# Nanobody design against 50S ribosomal protein L7ae

The target is 50S ribosomal protein L7ae from the Patescibacteria group.

Target sequence: MGGAKSKMASIYETIEKARKSGKIEKGINEVTKAIERGTAKLVVYAKDTSPPEIIQHIPILCKEKKIQCEEADSKEKLGIAAGIKVPCSSIVVIEVGEAKISETKKTE

Starting nanobody, numbered sequentially along the chain: EVQLVESGGGLVQPGGSLRLSCAASGSISGINVMAWYRQAPGKGRELVAGISSLGGTFYADSVKGRFTISRDNAKNTLYLQMNSLRPEDTAVYYCAFLQFGRDTLRPKSYWGQGTLVTVSS

All structures and binding effects here are computed, and experiments might show otherwise.

## The surface around target I28 and N29

The first variant combines N32K, L54F and F100Y. Binder N32 hydrogen-bonds to target N29, L54 lies against target K33 and E36, and F100 covers target I28, N29, I54 and H57. Compared with the starting design, the variant is predicted to bind more tightly, and it becomes the working design. K32 rests on target N29, F54 spans target N29, T32 and K33, and Y100 keeps all of F100's partners but H57. The ring at 54 may cover the helix better, though no mutation can be credited alone.

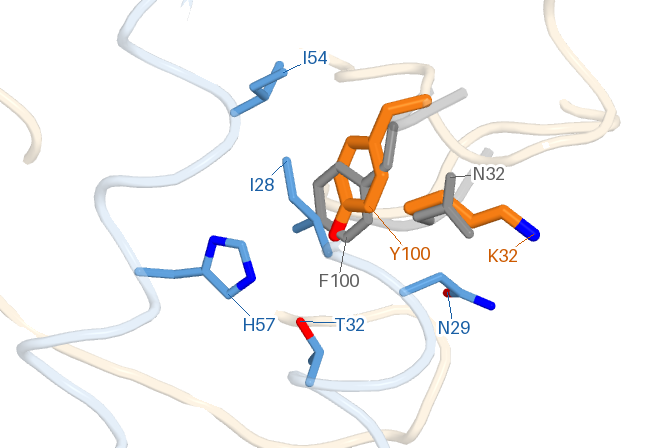
F100Y and N32K near target I28, N29 and I54, with old side chains gray, new ones orange and target residues blue. Dashes in these pictures mark polar contacts in a single prediction; some don't hold up in repeat predictions, and the text doesn't count them.

K32R, S52K, F54R and Y100Q replace those same three residues plus S52, which hydrogen-bonds to target E36. Predicted binding falls far below that of the working design. No reliable pose emerges, possibly because flexible polar chains cannot replace two packed rings.

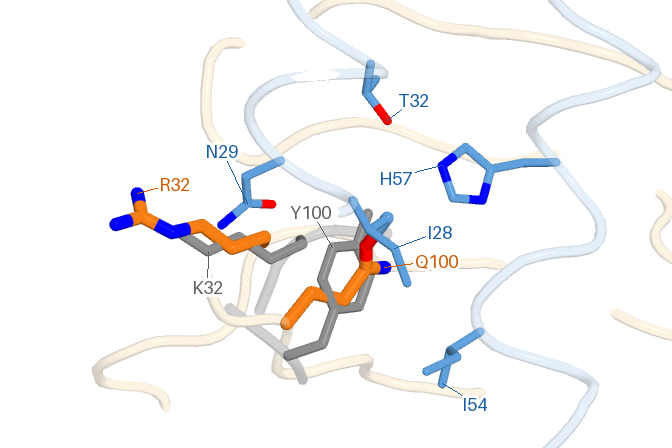
Y100Q and K32R near target I28, N29 and I54.

Next come G56M, T57N and Y100T. The G56 backbone hydrogen-bonds to target E36, T57 grazes target L61 and E64, and Y100 covers target I28, N29 and I54. As far as modelled binding goes, the set is highly detrimental. M56 reaches target E36, L61 and K65 but loses the hydrogen bond, N57 has no stable partner, and T100 keeps only target I28. Threonine is probably too short for this largely hydrophobic patch.

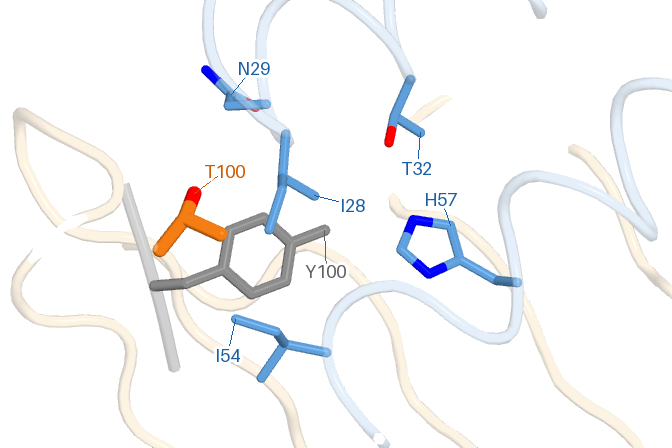
Y100T beside target I28, N29 and I54.

## CDR2 and target E36

Consider S52G, G56S and Y59R. Binder S52 and G56 both hydrogen-bond to target E36, while Y59 skims target I60. The combination is predicted to hurt binding badly. S56 keeps the backbone bond and adds a hydrogen bond to target K65, but G52 and R59 make only faint contact. The pose shifts and F54 leaves target N29 and T32, suggesting that a side chain at 52 helps seat the loop.

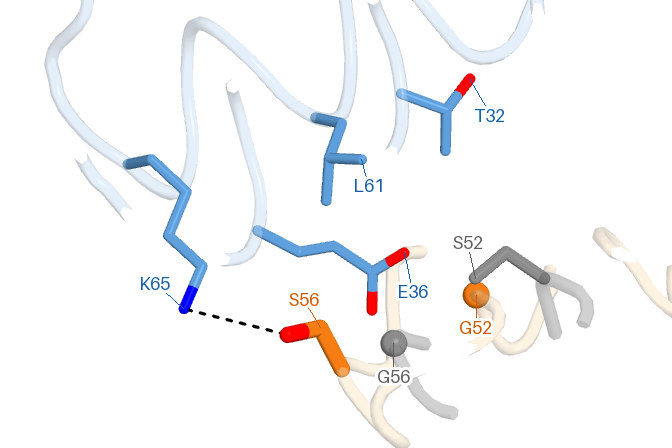
G56S and S52G near target T32, E36 and K65.

F54M, G55L, G56S and Y100L remove the two rings that meet target N29 and two glycines beside target E36. Compared with the working design, they are predicted to reduce affinity. M54 contacts only target E36, L55 finds no lasting partner, and S56 lacks the backbone bond. L100 still packs broadly, so the cost may lie mainly in CDR2.

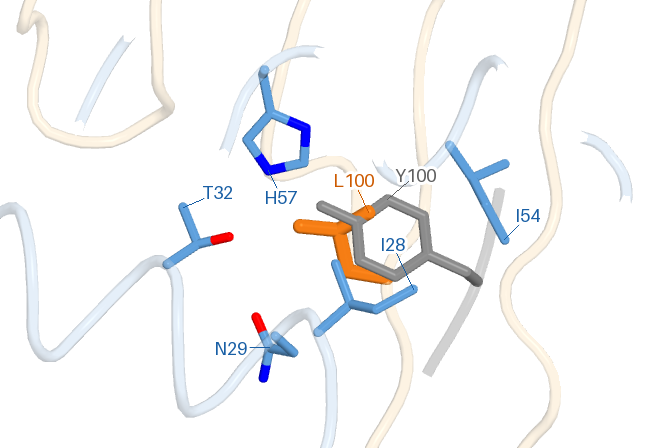
Y100L among target I28, N29, T32 and H57.

S52H alone replaces the serine bonded to target E36. Predicted binding rises, and H52 joins the working design. Histidine keeps a hydrogen bond to target E36 while packing against both it and T32. That added surface plausibly outweighs the loss of binder G56's backbone bond.

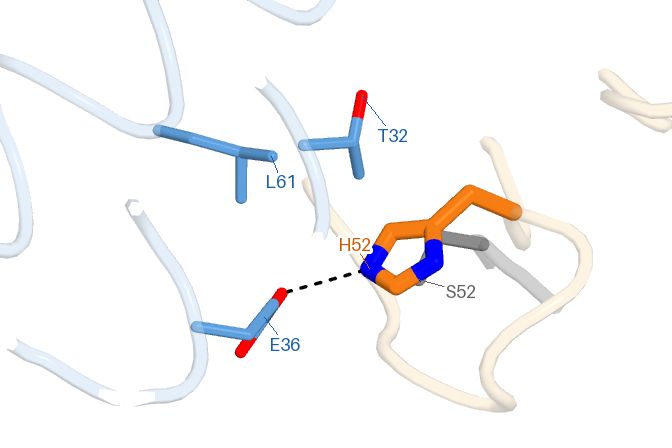
S52H beside target T32, E36 and L61.

## The target surface from P51 to E64

F54G, F58L, P107S and K108T come together. F54 covers target N29, T32 and K33, and F58 covers target H57, I60 and L61. P107 sits on target P51 and I54, with K108 just brushing that proline. For predicted binding, the set is severely detrimental. The binder cannot be placed with confidence, perhaps because so much nonpolar surface is gone.

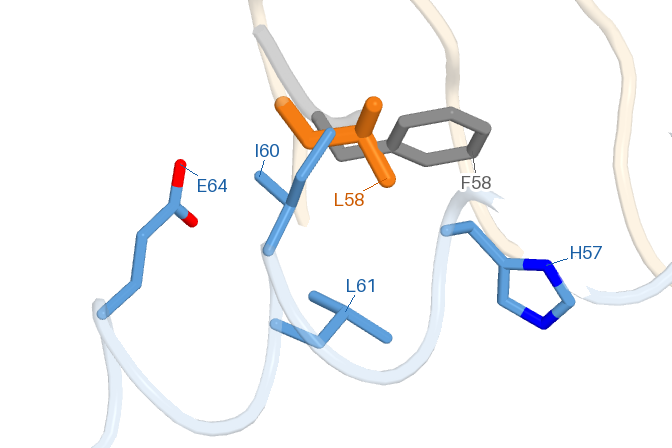
F58L facing target H57, I60 and L61.

Take H52D, F58N, L98K and Y100L. H52 engages target T32 and E36, F58 the target's H57 patch, L98 target E53 and I54, and Y100 target I28 and I54. The changes are expected to hurt binding greatly. There is no dependable pose to inspect, but aspartate may repel target E36, and polar replacements probably suit the nonpolar patches poorly.

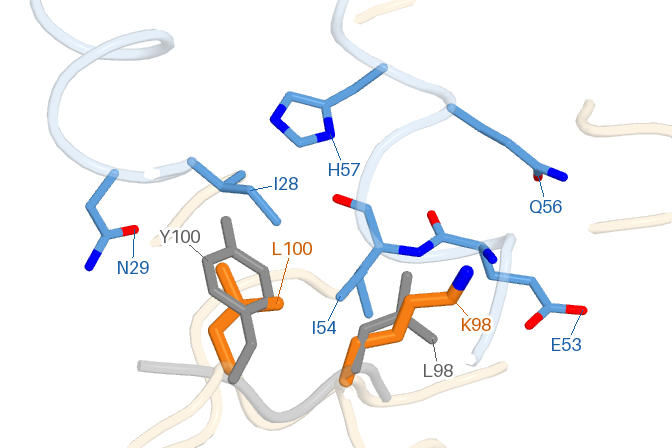
Y100L and L98K, overlaid on the earlier pose, near target I28, E53 and I54.

K32N and S53Y alter residues that graze target N29, F54M alters the ring on target N29, T32 and K33, and P107Q the proline on target P51 and I54. Relative to the working design, computed affinity drops sharply. N32 hydrogen-bonds to target N29 and Q107 to target S89, while Y53 stays peripheral. However, M54 holds only target K33, and F58 loses target I60. The new hydrogen bonds apparently do not repay the lost packing.

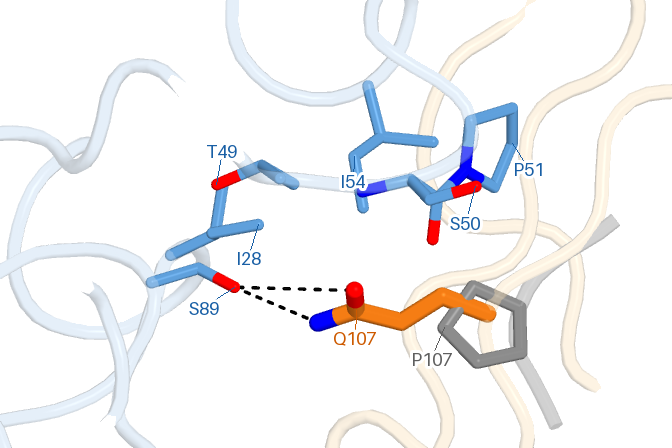
P107Q near target P51, I54 and S89.

The next variant carries V33L, Q99L, Y100M and P107K. V33 and Q99 lightly touch target H57 and I54 respectively, Y100 lies on target I28 and I54, and P107 on target P51 and I54. Modelled binding is far down. L33 packs against target H57, L99 has no steady contact, M100 keeps both isoleucines, and K107 loses target P51. F58 again leaves target I60, but these modest changes do not fully explain the drop.

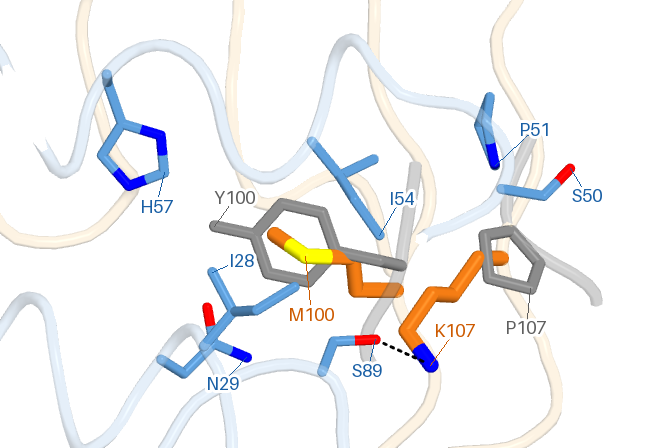
Y100M and P107K near target I28, P51 and I54.

V33I, S53G and Y59R change residues with only glancing contacts, at target H57, N29, and I60 with E64 respectively, while S109G changes one resting on target P51. As far as predicted binding goes, the set is beneficial, and all four are carried forward. I33 packs against target H57, and R59 forms a salt bridge with target E64 as binder K64 gives up its own. The glycines touch little or nothing. The new contacts may explain the gain, but Y59R also appeared in a much weaker variant, so it guarantees nothing.

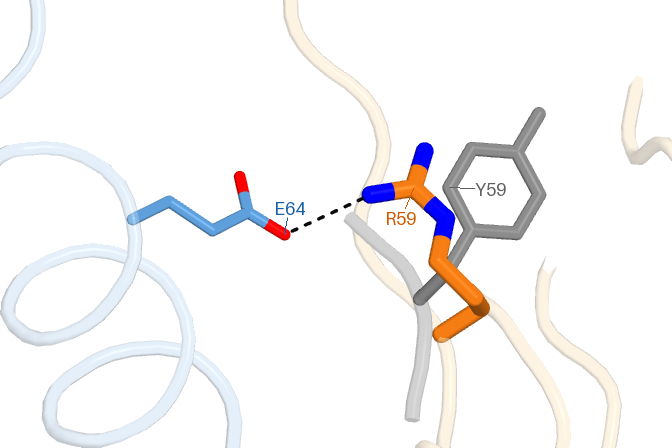
Y59R beside target E64.

## Contacts at target T32, E36 and H57

Now consider H52Q, at the histidine that packs against target T32 and E36 and hydrogen-bonds to the latter. It is predicted to hurt binding greatly. Glutamine keeps the bond and reaches target L61, but loses target T32, and the pose shifts. Since serine, glutamine and histidine all bond to target E36, histidine's advantage likely comes from the fit of its ring.

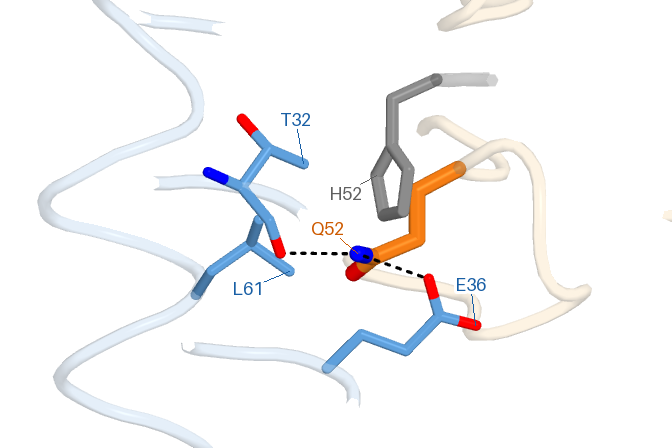
H52Q beside target T32, E36 and L61.

I33Q, L98H and K108W act where I33 meets target H57, L98 meets target E53 and I54, and K108 skims target P51. Compared with the working design, they are predicted to reduce affinity steeply. Q33 keeps its contact and W108 settles on target P51, but H98 disengages and R59 loses its salt bridge. A polar ring may be a poor substitute for leucine beside target I54.

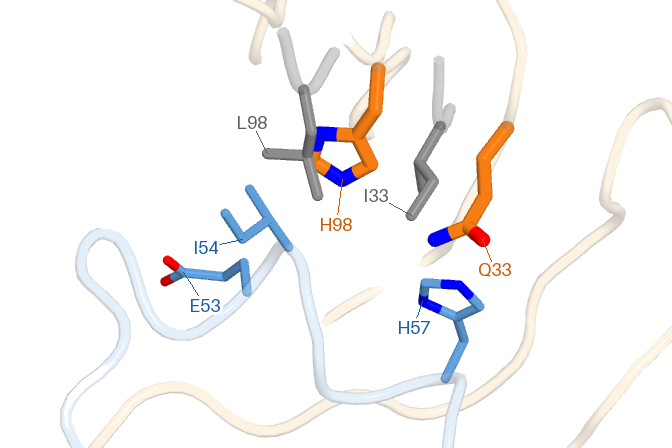
I33Q and L98H near target E53, I54 and H57.

## The binder's aromatic contacts

F54W, F58H and Y100R exchange three rings. F54 covers target N29, T32, K33 and E36, F58 covers target H57 and I60, and Y100 covers target I28, N29 and I54. Expected binding is far below that of the working design, with no trustworthy pose. Extra bulk at 54, polarity at 58 or charge at 100 could each contribute.

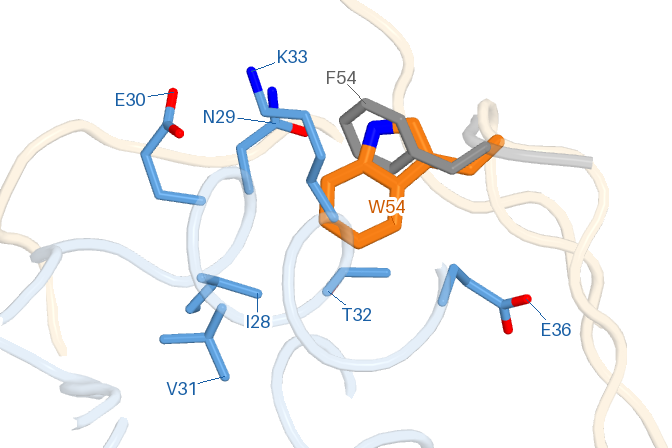
F54W, overlaid on the earlier pose, near target N29, T32, K33 and E36.

F58S and Y100N replace the rings over target H57 and I28, and G109M replaces a glycine that grazes target P51. In terms of computed binding, the trio is strongly detrimental. In a shifted pose, S58 touches only target L61 and N100 has no stable contact. M109 gains target E53 and I54, seemingly too little to make up for the rings.

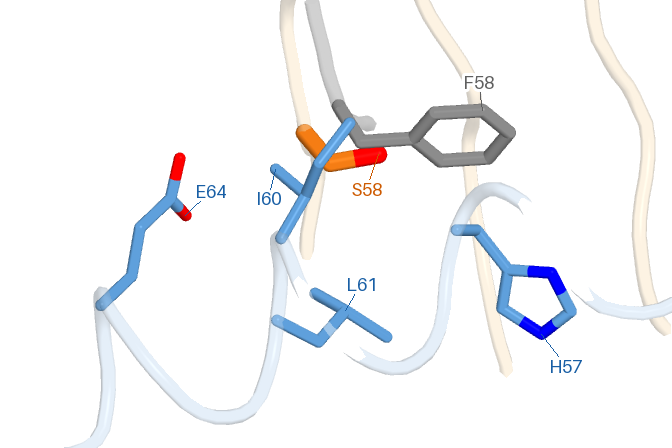
F58S facing target H57, I60 and L61.

Turn to F54R, F58I and Y100L, again at the rings over target T32, H57 and I28 respectively. They are predicted to hurt binding badly. I58 contacts target H57, I60 and L61, but R54 disengages, L100 loses target I54, and H52 leaves target T32 as the pose moves. Staying hydrophobic at 58 and 100 appears insufficient when all three rings go.

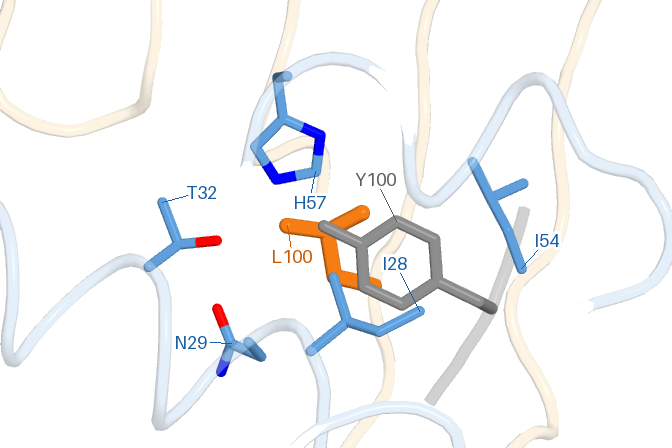
Y100L near target I28, N29 and I54.

F54L and Y100F restore the starting residues at two sites touching target N29, while F58N replaces the ring on target H57 and I60. Against the working design, predicted affinity is greatly reduced, and no convincing pose forms. F58N is the likeliest cause, since L54 and F100 both packed in the starting design, but it is not tested alone.

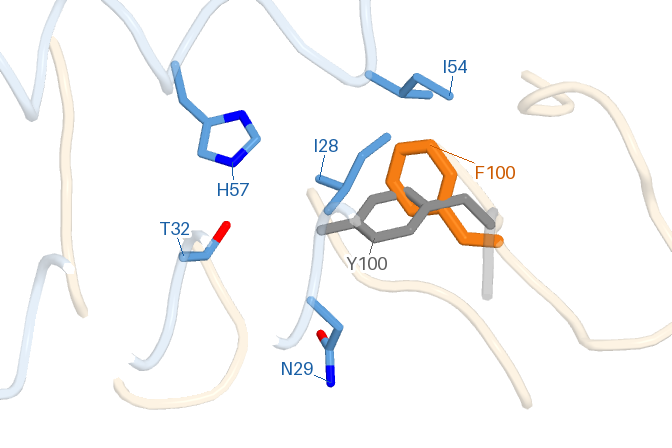
Y100F, overlaid on the earlier pose, near target I28, N29 and I54.

F58D changes only the ring on target H57 and I60. Predicted binding plunges, and the binder has no reliable placement. This isolates position 58, where a short, charged side chain probably cannot cover the nonpolar surface and is costly to bury.

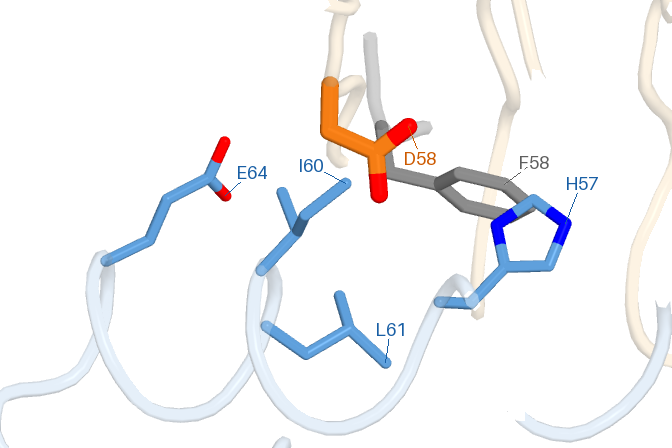
F58D facing target H57, I60, L61 and E64.

## The whole interface

The best design carries N32K, V33I, S52H, S53G, L54F, Y59R, F100Y and S109G. It is predicted to bind far better than the start, with a confidently modelled interface.

Final sequence: EVQLVESGGGLVQPGGSLRLSCAASGSISGIKIMAWYRQAPGKGRELVAGIHGFGGTFRADSVKGRFTISRDNAKNTLYLQMNSLRPEDTAVYYCAFLQYGRDTLRPKGYWGQGTLVTVSS

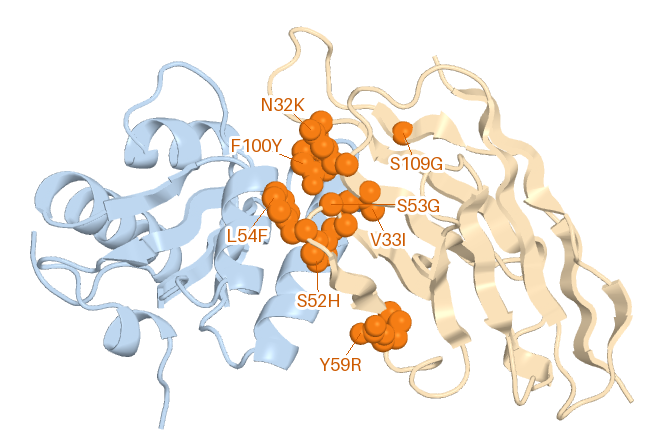
The final complex, with the target pale blue, the binder pale orange and side chains that differ from the start as orange spheres.

The predictions favor rings laid against the target's helices. Single mutations give the firmest support to histidine at binder position 52, which combines packing on target T32 with a hydrogen bond to target E36, and to phenylalanine at 58, over target H57 and I60. Grouped mutations point to phenylalanine at 54, along target N29 to E36, and tyrosine at 100, over target I28, N29 and I54.

Around these, the favored design has nonpolar I33 on target H57, L98 and P107 on target I54, and framework Y37 and W111 on target E53, with Y37 also hydrogen-bonding to target Q56. Binder R59 and D61 supply opposite charges for target E64 and K63. The predictions argue against small, flexible or charged replacements for the rings, and against giving up packing to gain hydrogen bonds.